# Substitutions in an antibody Fv against a helix-turn-helix protein

The target was a helix-turn-helix domain-containing protein from Oscillospiraceae.

Target sequence: MKFYEINGKRNLCGDRIREARQKRRLSQSDLCKLLQLRGIMVERDVISRMESGSRIVTDFEAVAIAEVLEVPVLWLLGKE

Starting Fv, numbered sequentially along each chain: VH: EVQLLESGGGLVQPGGSLRLSCAASGFTFSISTMNWVRQAPGKGLEWVSSISSGGSKTYYADSVKGRFTISRDNSKNTLYLQMNSLRAEDTAVYYCAGYDIKYDSDVWGQGTTVTVSS VL: DIQMTQSPSSLSASVGDRVTITCRSSQRILNGLNWYQQKPGKAPKLLIFVASKLHSGVPSRFRGSGSETDFTLTISGLQPEDSATYYCQQAFTLPKTFGGGTKVEIK

This is the structural model for those sequences.
Amino acid sequence: MKFYEINGKRNLCGDRIREARQKRRLSQSDLCKLLQLRGIMVERDVISRMESGSRIVTDFEAVAIAEVLEVPVLWLLGKE
Amino acid sequence: EVQLLESGGGLVQPGGSLRLSCAASGFTFSISTMNWVRQAPGKGLEWVSSISSGGSKTYYADSVKGRFTISRDNSKNTLYLQMNSLRAEDTAVYYCAGYDIKYDSDVWGQGTTVTVSS
Amino acid sequence: DIQMTQSPSSLSASVGDRVTITCRSSQRILNGLNWYQQKPGKAPKLLIFVASKLHSGVPSRFRGSGSETDFTLTISGLQPEDSATYYCQQAFTLPKTFGGGTKVEIK
Repeated sequence: MKFYEINGKRNLCGDRIREARQKRRLSQSDLCKLLQLRGIMVERDVISRMESGSRIVTDFEAVAIAEVLEVPVLWLLGKE
Repeated sequence: EVQLLESGGGLVQPGGSLRLSCAASGFTFSISTMNWVRQAPGKGLEWVSSISSGGSKTYYADSVKGRFTISRDNSKNTLYLQMNSLRAEDTAVYYCAGYDIKYDSDVWGQGTTVTVSS
Repeated sequence: DIQMTQSPSSLSASVGDRVTITCRSSQRILNGLNWYQQKPGKAPKLLIFVASKLHSGVPSRFRGSGSETDFTLTISGLQPEDSATYYCQQAFTLPKTFGGGTKVEIK
């Protein structure tokens, strides 16, 4: 079964997740832990797949990621 | 080694003001979201306020909006809570708390007591 | 705002017992629930996050379960040092509301 893709990606935000995370000098494991503490059940390999664009990022995940990484949610989605 | 220490509590009259401080030592303060949580005597925990690591986003419980202001000074590793227009129901032990991702630590201070009484 | 309803408000149990504390949210919060332990005169201590993951250094006799709206903290083999008040907290959205607490006493 094939999920919705745009330009070979399953999400809009993977590159910006990586960019924002790296700017804050957080590892993927760090981001994973901060998301878990914020109530999002994910593992580190999920973060890696989100960043590469190989995994869908849900809207509630995107909101939590933007909050944790302290970026606007519209920026995360490529709309700013 | 990693420590948060609150200060500035005391006895104050209704309508008065008080400023709480929370000094961090050994704590990776500048990358951590910080929180104030209070506990009235014999009662449960109540979240009061949060502030983002850079200080640009602040959040308040409805019970304190417009009266309390959270702030931080990352150069001094210090969190603040300015409390204005104090009421009897604000009487509580006030804790500062944050998660230090570098040390994988949930860190709370020991609290400072605010008593609002005529 | 999301209300968190904890039950029971208190319980009394013997060393070695299994105790169960429940927490119900007024809205769905997926797995966004934390559990804290607070001993008298002390600051709270994080036990469990995302409903089921143990924080570092927490004994394995503590177990969290549940999702969406109904959550449970279980202590299997209650120890004297587990005498404390336990709080759930939803961490899914602001405001981060706490439950009313459950006081656990050793008889």

All structures and binding changes here were predicted by computation, not measured in the lab.

## Step 1: heavy Y99→I

With heavy Y99→I, the binder was predicted to fall far below its parent, the starting design. In CDR-H3, Y99 had hydrogen-bonded to target K33 and packed against target K33 and L37. The variant had no reliable pose, suggesting that isoleucine could not replace the ring's reach and polar tip.

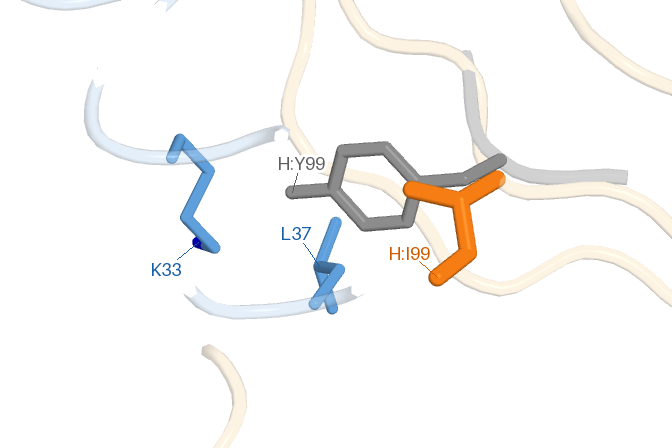
Heavy Y99→I overlaid on the parent's pose, with the old side chain gray, the new one orange and target K33 and L37 blue. These views use one predicted model apiece and draw its polar contacts as dashes; the text goes by what most predictions agree on, which may be fewer bonds.

## Step 2: heavy K57→V, heavy Y99→L, light N34→L

These substitutions rendered the binder far less potent in the prediction, with no dependable pose. Heavy K57 had made no stable contact, and light N34 had only grazed target L37. Losing the well-connected tyrosine was the likeliest cause.

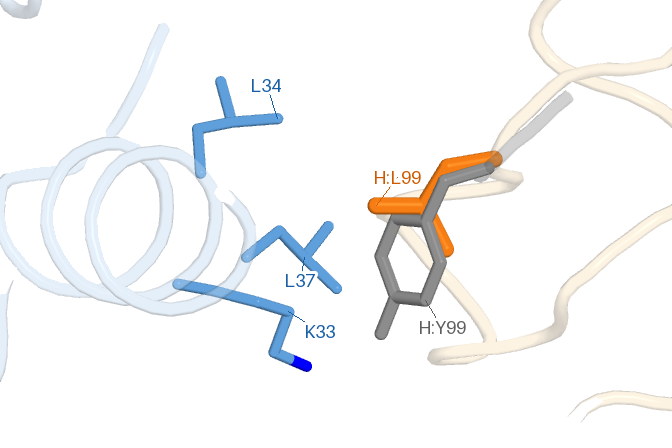
Heavy Y99→L with target K33, L34 and L37.

## Step 3: heavy Y99→D, light K53→Y

This variant's modelled grip loosened greatly, and its placement was uncertain. Light K53, in CDR-L2, had lain against target Q36 and formed a salt bridge with target E43. Tyrosine could not keep that charge pairing, while aspartate at heavy 99 offered little nonpolar surface for target L37.

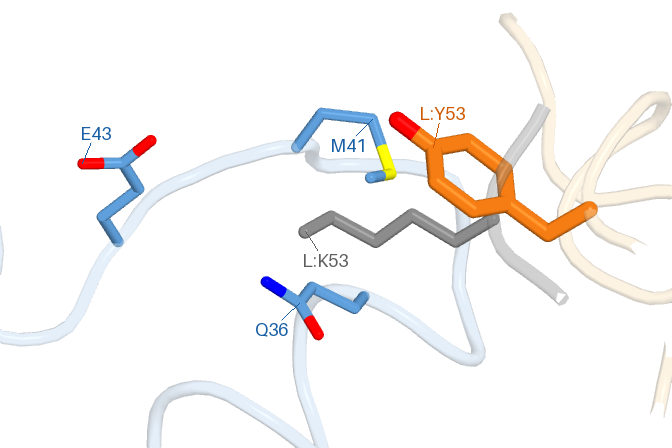
Light K53→Y with target Q36, M41 and E43.

## Step 4: heavy S53→H, heavy Y99→N, light T93→D

Introduced together, these were a large setback for predicted binding and left no trustworthy pose. Heavy S53, in CDR-H2, had hydrogen-bonded to target R24 and E70, whereas light T93 had only brushed target R38. Asparagine at heavy 99 could still form hydrogen bonds, but lacked the ring's packing surface.

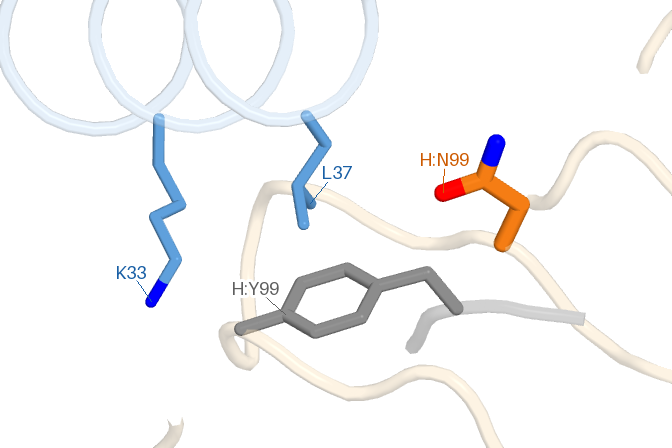
Heavy Y99→N overlaid on the parent's pose, with target K33 and L37.

## Step 5: heavy I31→V, heavy I101→D, light N31→T

Relative to the parent, this set greatly weakened the computed association, and no pose was convincing. Heavy I31 had skimmed target R24, and light N31 had rested on target M41. Heavy I101 had packed against target D30, K33 and L34, so aspartate there plausibly traded nonpolar contact for repulsion from target D30.

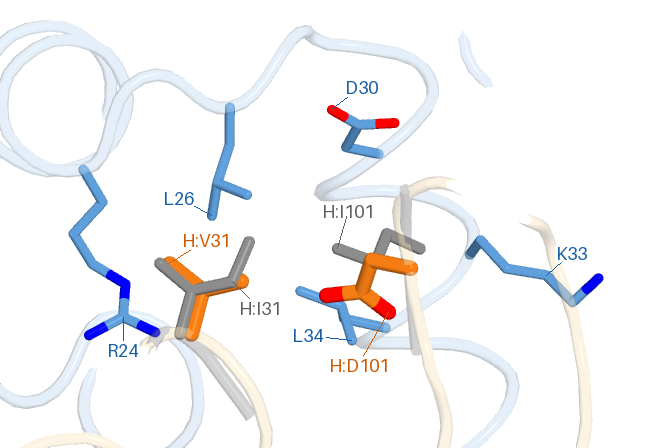
Heavy I101→D and I31→V overlaid on the parent's pose, with target R24, L26, D30, K33 and L34.

## Step 6: heavy S30→D, light F49→Y

With both substitutions, the binder was predicted to outperform the starting design, and it became the parent. Light Y49, a framework residue, kept the phenylalanine's packing on target K33, Q36 and L37. In CDR-H1, heavy S30 had lacked a stable contact, while aspartate just reached target R25. Their opposite charges may have helped.

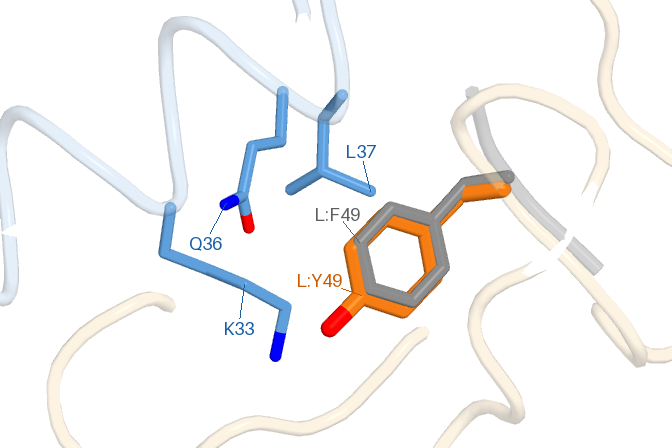
Light F49→Y with target K33, Q36 and L37.

## Step 7: heavy S53→E, heavy Y59→V, heavy I101→L

These substitutions made the binder less potent in the model. Heavy E53 formed a salt bridge with target R24, but gave up serine's side-chain hydrogen bonds and brought negative charge near target E70. Heavy V59 lost a faint contact with target E67, and heavy L101 no longer packed on target D30.

Light Y49 gained a hydrogen bond to target K33, but heavy I31 and K102 lost their bonds to target R24, R25 and D30. The new contacts apparently could not offset the losses.

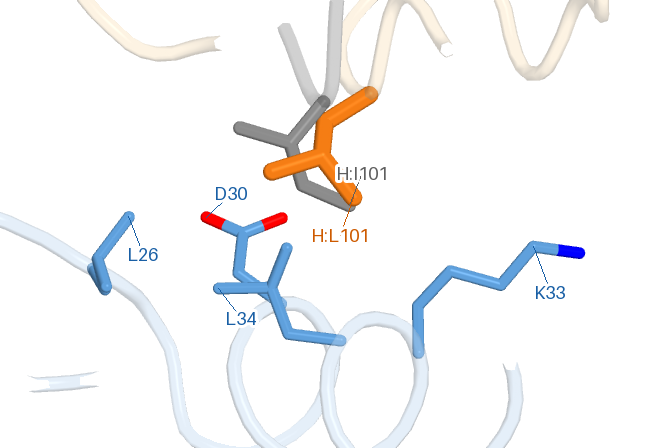
Heavy I101→L with target L26, D30, K33 and L34.

## Step 8: heavy G54→S, heavy D104→S, light S52→D

The predicted grip of this variant loosened sharply, leaving no reliable pose. Heavy G54 had made a backbone hydrogen bond to target E70, heavy D104 a salt bridge with target K33, and light S52 a glancing contact with target M41. Removing the charge or constraining the glycine's backbone could each have been responsible.

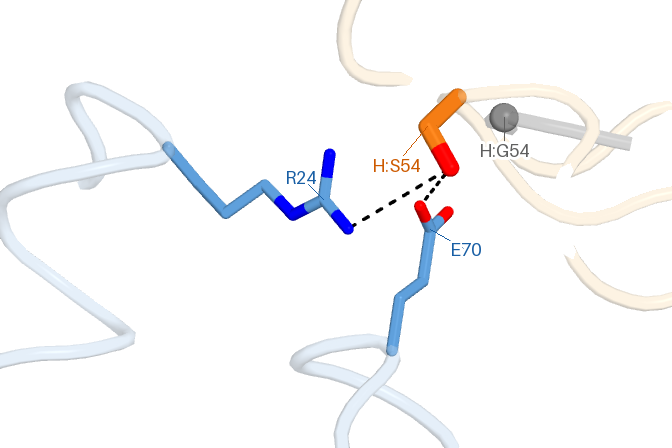
Heavy G54→S with target R24 and E70.

## Step 9: heavy Y59→R, light F92→D

In this binder, the pair was a setback for computed binding. Salt bridges appeared from heavy R59 to target E67 and from heavy D30 to target R25. However, light D92 in CDR-L3 lost the backbone hydrogen bond to target R38, only grazing it and G39. Light N31 and K53 also stopped packing on target M41 and Q36, so the light chain's losses seemed to outweigh the added charge pairs.

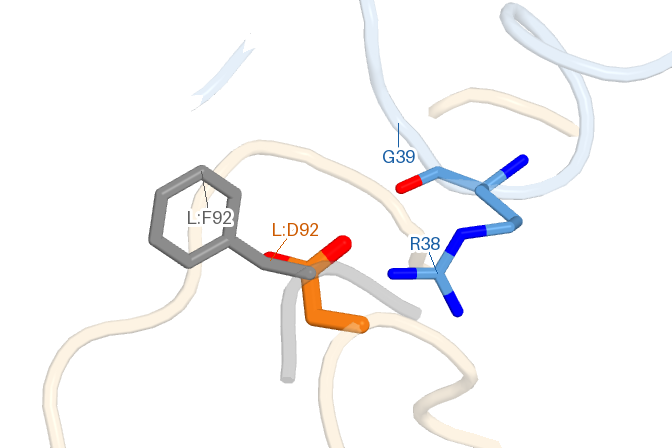
Light F92→D with target R38 and G39.

## Step 10: light Y49→F, light F92→Y

Compared with the parent, these swaps left the predicted association about the same, and neither was kept. Light 49 still packed on target K33, Q36 and L37, and light 92 retained its backbone bond to target R38. Either ring seemed acceptable at both sites, hinting that heavy S30→D had mattered more in step 6, though it was never tested alone.

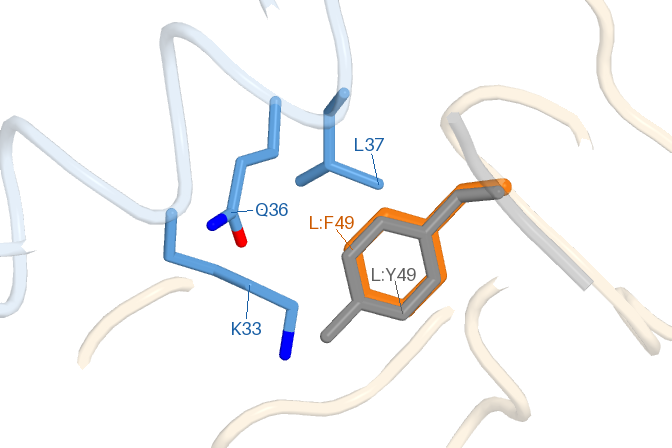
Light Y49→F with target K33, Q36 and L37.

## Step 11: heavy G54→R, heavy Y99→L

With this pair, the binder was predicted to underperform the parent by a wide margin. Heavy L99 still packed on target L37 but lost target K33. Heavy R54 gave up the backbone bond to target E70 and lay against target R24, bringing positive charges together. Light F92 also lost its bond to target R38. A salt bridge from heavy D30 to target R25 apparently did little to compensate.

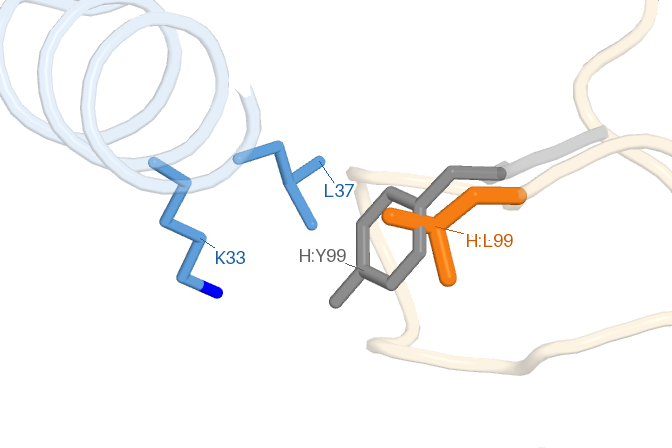
Heavy Y99→L with target K33 and L37.

## Step 12: heavy S53→N, light K53→Y

The two substitutions lowered the binder's predicted potency. Heavy N53 packed on target E70 and kept the backbone bond to it, but lost serine's side-chain bonds to target R24 and E70. Light Y53 packed on target Q36 and M41, with a hydrogen bond replacing the salt bridge to target E43. Extra packing seemed a poor exchange for the original polar contacts.

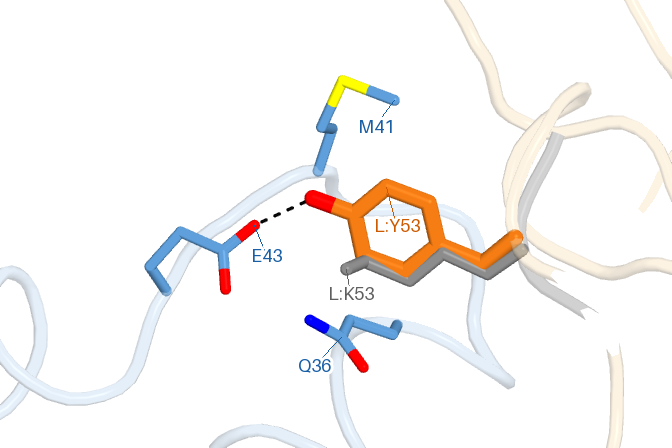
Light K53→Y with target Q36, M41 and E43.

## Step 13: light L94→Y

The modelled grip of the light L94→Y variant tightened, and it became the parent. Leucine at this CDR-L3 position had made no lasting contact, whereas tyrosine just reached target E67. A longer, polar-tipped side chain may have suited that acidic edge, but so faint a contact did not fully explain the gain.

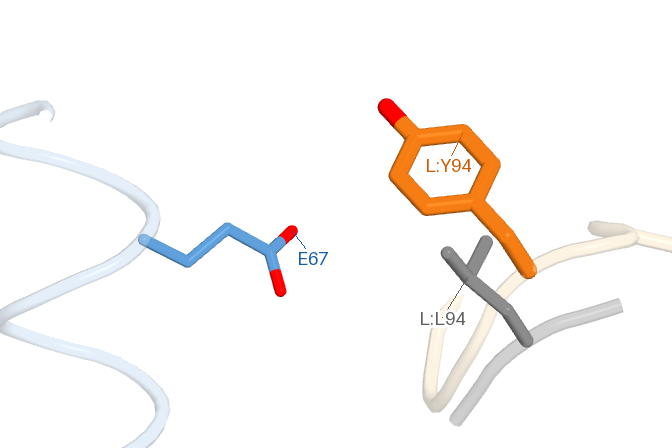
Light L94→Y with target E67.

## Step 14: heavy S105→M

Introduced alone, heavy S105→M was a setback for predicted binding. Neither side chain at this CDR-H3 position made a stable target contact, yet light L30 lost its packing on target F60. The effect was presumably indirect, perhaps through a change in how the loops sat.

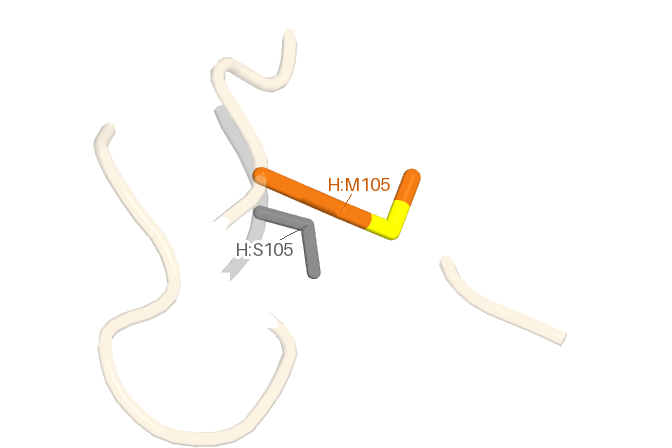
Heavy S105→M, with no target residue close enough to draw.

## Step 15: heavy I101→Y

Relative to the parent, heavy I101→Y greatly weakened the modelled association, and no credible pose remained. Isoleucine had fitted against target D30, K33 and L34, where the ring was probably too bulky. Together with the aspartate and leucine variants, this suggested a site selective for shape as well as nonpolar character.

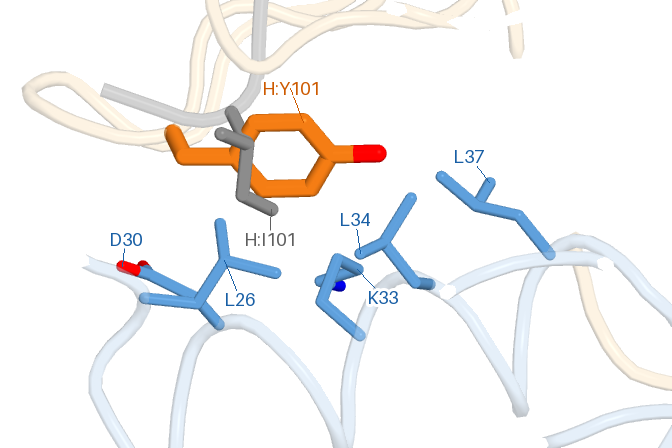
Heavy I101→Y with target L26, D30, K33, L34 and L37.

## Step 16: heavy S52→P, heavy Y103→N, light N31→F

With these three, the binder was predicted to outperform the parent and took its place. Light F31, in CDR-L1, packed on target M41 as asparagine had, and aromatic rings generally pair well with methionine. Heavy P52 kept the packing on target E70 and may have stiffened CDR-H2. Heavy 103 had no stable contact before or after. The contacts did not reveal which substitution helped.

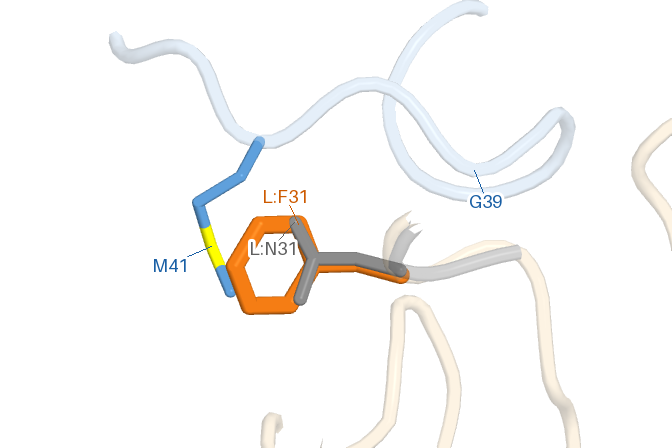
Light N31→F with target G39 and M41.

## Step 17: heavy I31→T, light A91→L, light Y94→F

This combination rendered the binder less potent by prediction. Heavy T31 kept the backbone bond to target R24, and light F94 still grazed target E67. Light L91 packed on target R38 and made a backbone bond to it, where alanine had only skimmed target L37 and R38. However, heavy D30 lost the salt bridge to target R25 that it had in the parent. That loss, or the missing hydroxyl at light 94, may have outweighed the added contact.

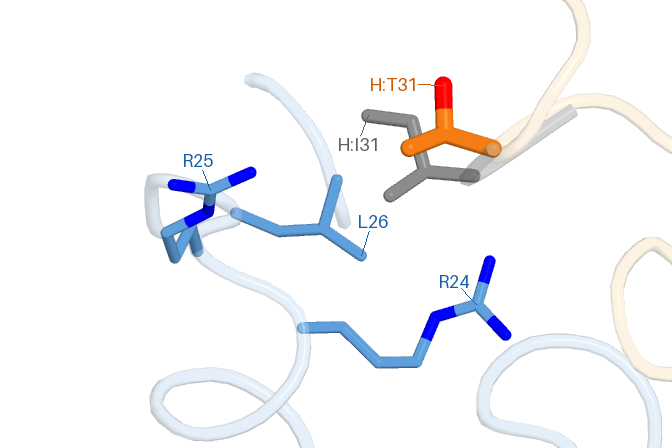
Heavy I31→T with target R24, R25 and L26.

## Step 18: heavy D30→T, heavy Y99→D, light F31→L

This variant's computed grip loosened greatly, and the pose shifted. Heavy T30 lost the salt bridge to target R25. Heavy D99 packed on target L37 but, despite its charge, did not engage target K33. Light L31 only brushed target G39 and M41. Heavy I31 also lost its bond to target R24, and heavy S53 its bonds to target E70, suggesting disruption well beyond the substituted sites.

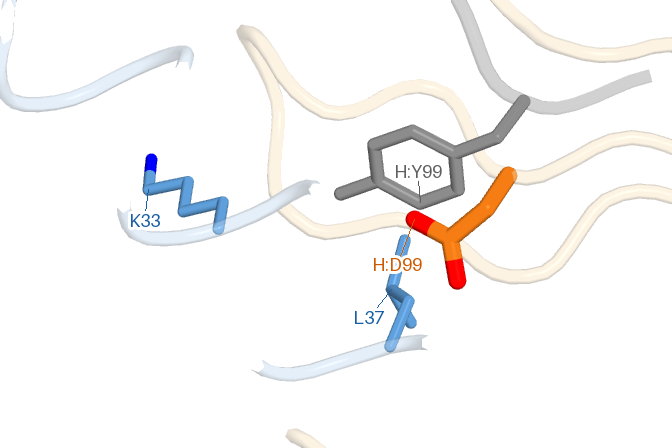
Heavy Y99→D with target K33 and L37.

## The resulting design and what the target favored

The best design came from step 16. It carried heavy S30→D, S52→P and Y103→N with light N31→F, F49→Y and L94→Y, and was predicted to bind far better than the starting Fv, with a confidently modelled interface.

Final sequence: VH: EVQLLESGGGLVQPGGSLRLSCAASGFTFDISTMNWVRQAPGKGLEWVSSIPSGGSKTYYADSVKGRFTISRDNSKNTLYLQMNSLRAEDTAVYYCAGYDIKNDSDVWGQGTTVTVSS VL: DIQMTQSPSSLSASVGDRVTITCRSSQRILFGLNWYQQKPGKAPKLLIYVASKLHSGVPSRFRGSGSETDFTLTISGLQPEDSATYYCQQAFTYPKTFGGGTKVEIK

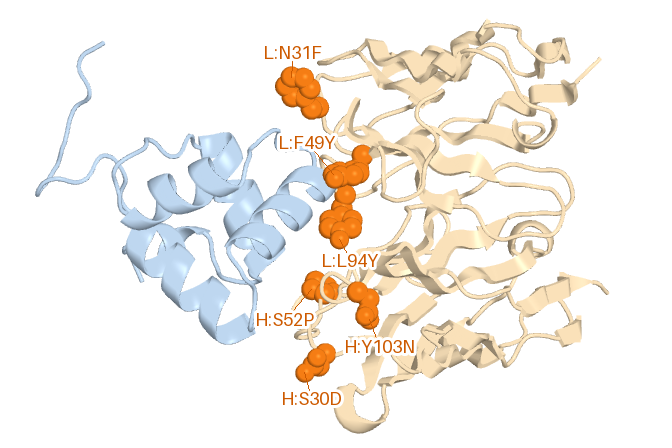
The final complex, with the target pale blue, the binder pale orange and side chains that differ from the start as orange spheres.

The predictions favored a conserved core on the target helix bearing D30, K33, L34 and L37: tyrosine at heavy 99, isoleucine at heavy 101 and either aromatic ring at light 49. Heavy K102 and D104 complemented target D30 and K33. Every replacement tried at heavy 99 or 101 came with weaker predicted binding, though only Y99→I and I101→Y were tested alone.

Around target R24 and E70, the models favored small residues, heavy S53 and G54, with an acid at heavy 30 facing target R25. On the light chain, they favored F31 and V50 against target M41, L30 against target F60, K53 opposite target E43, an aromatic at 92 with its backbone bonded to target R38, and Y94 near target E67.

The predictions argued against reshaping the CDR-H3 core, placing like charges beside target R24, D30 or E70, and adding salt bridges at the expense of existing packing and hydrogen bonds. Improvements came from substitutions around the core that left it intact.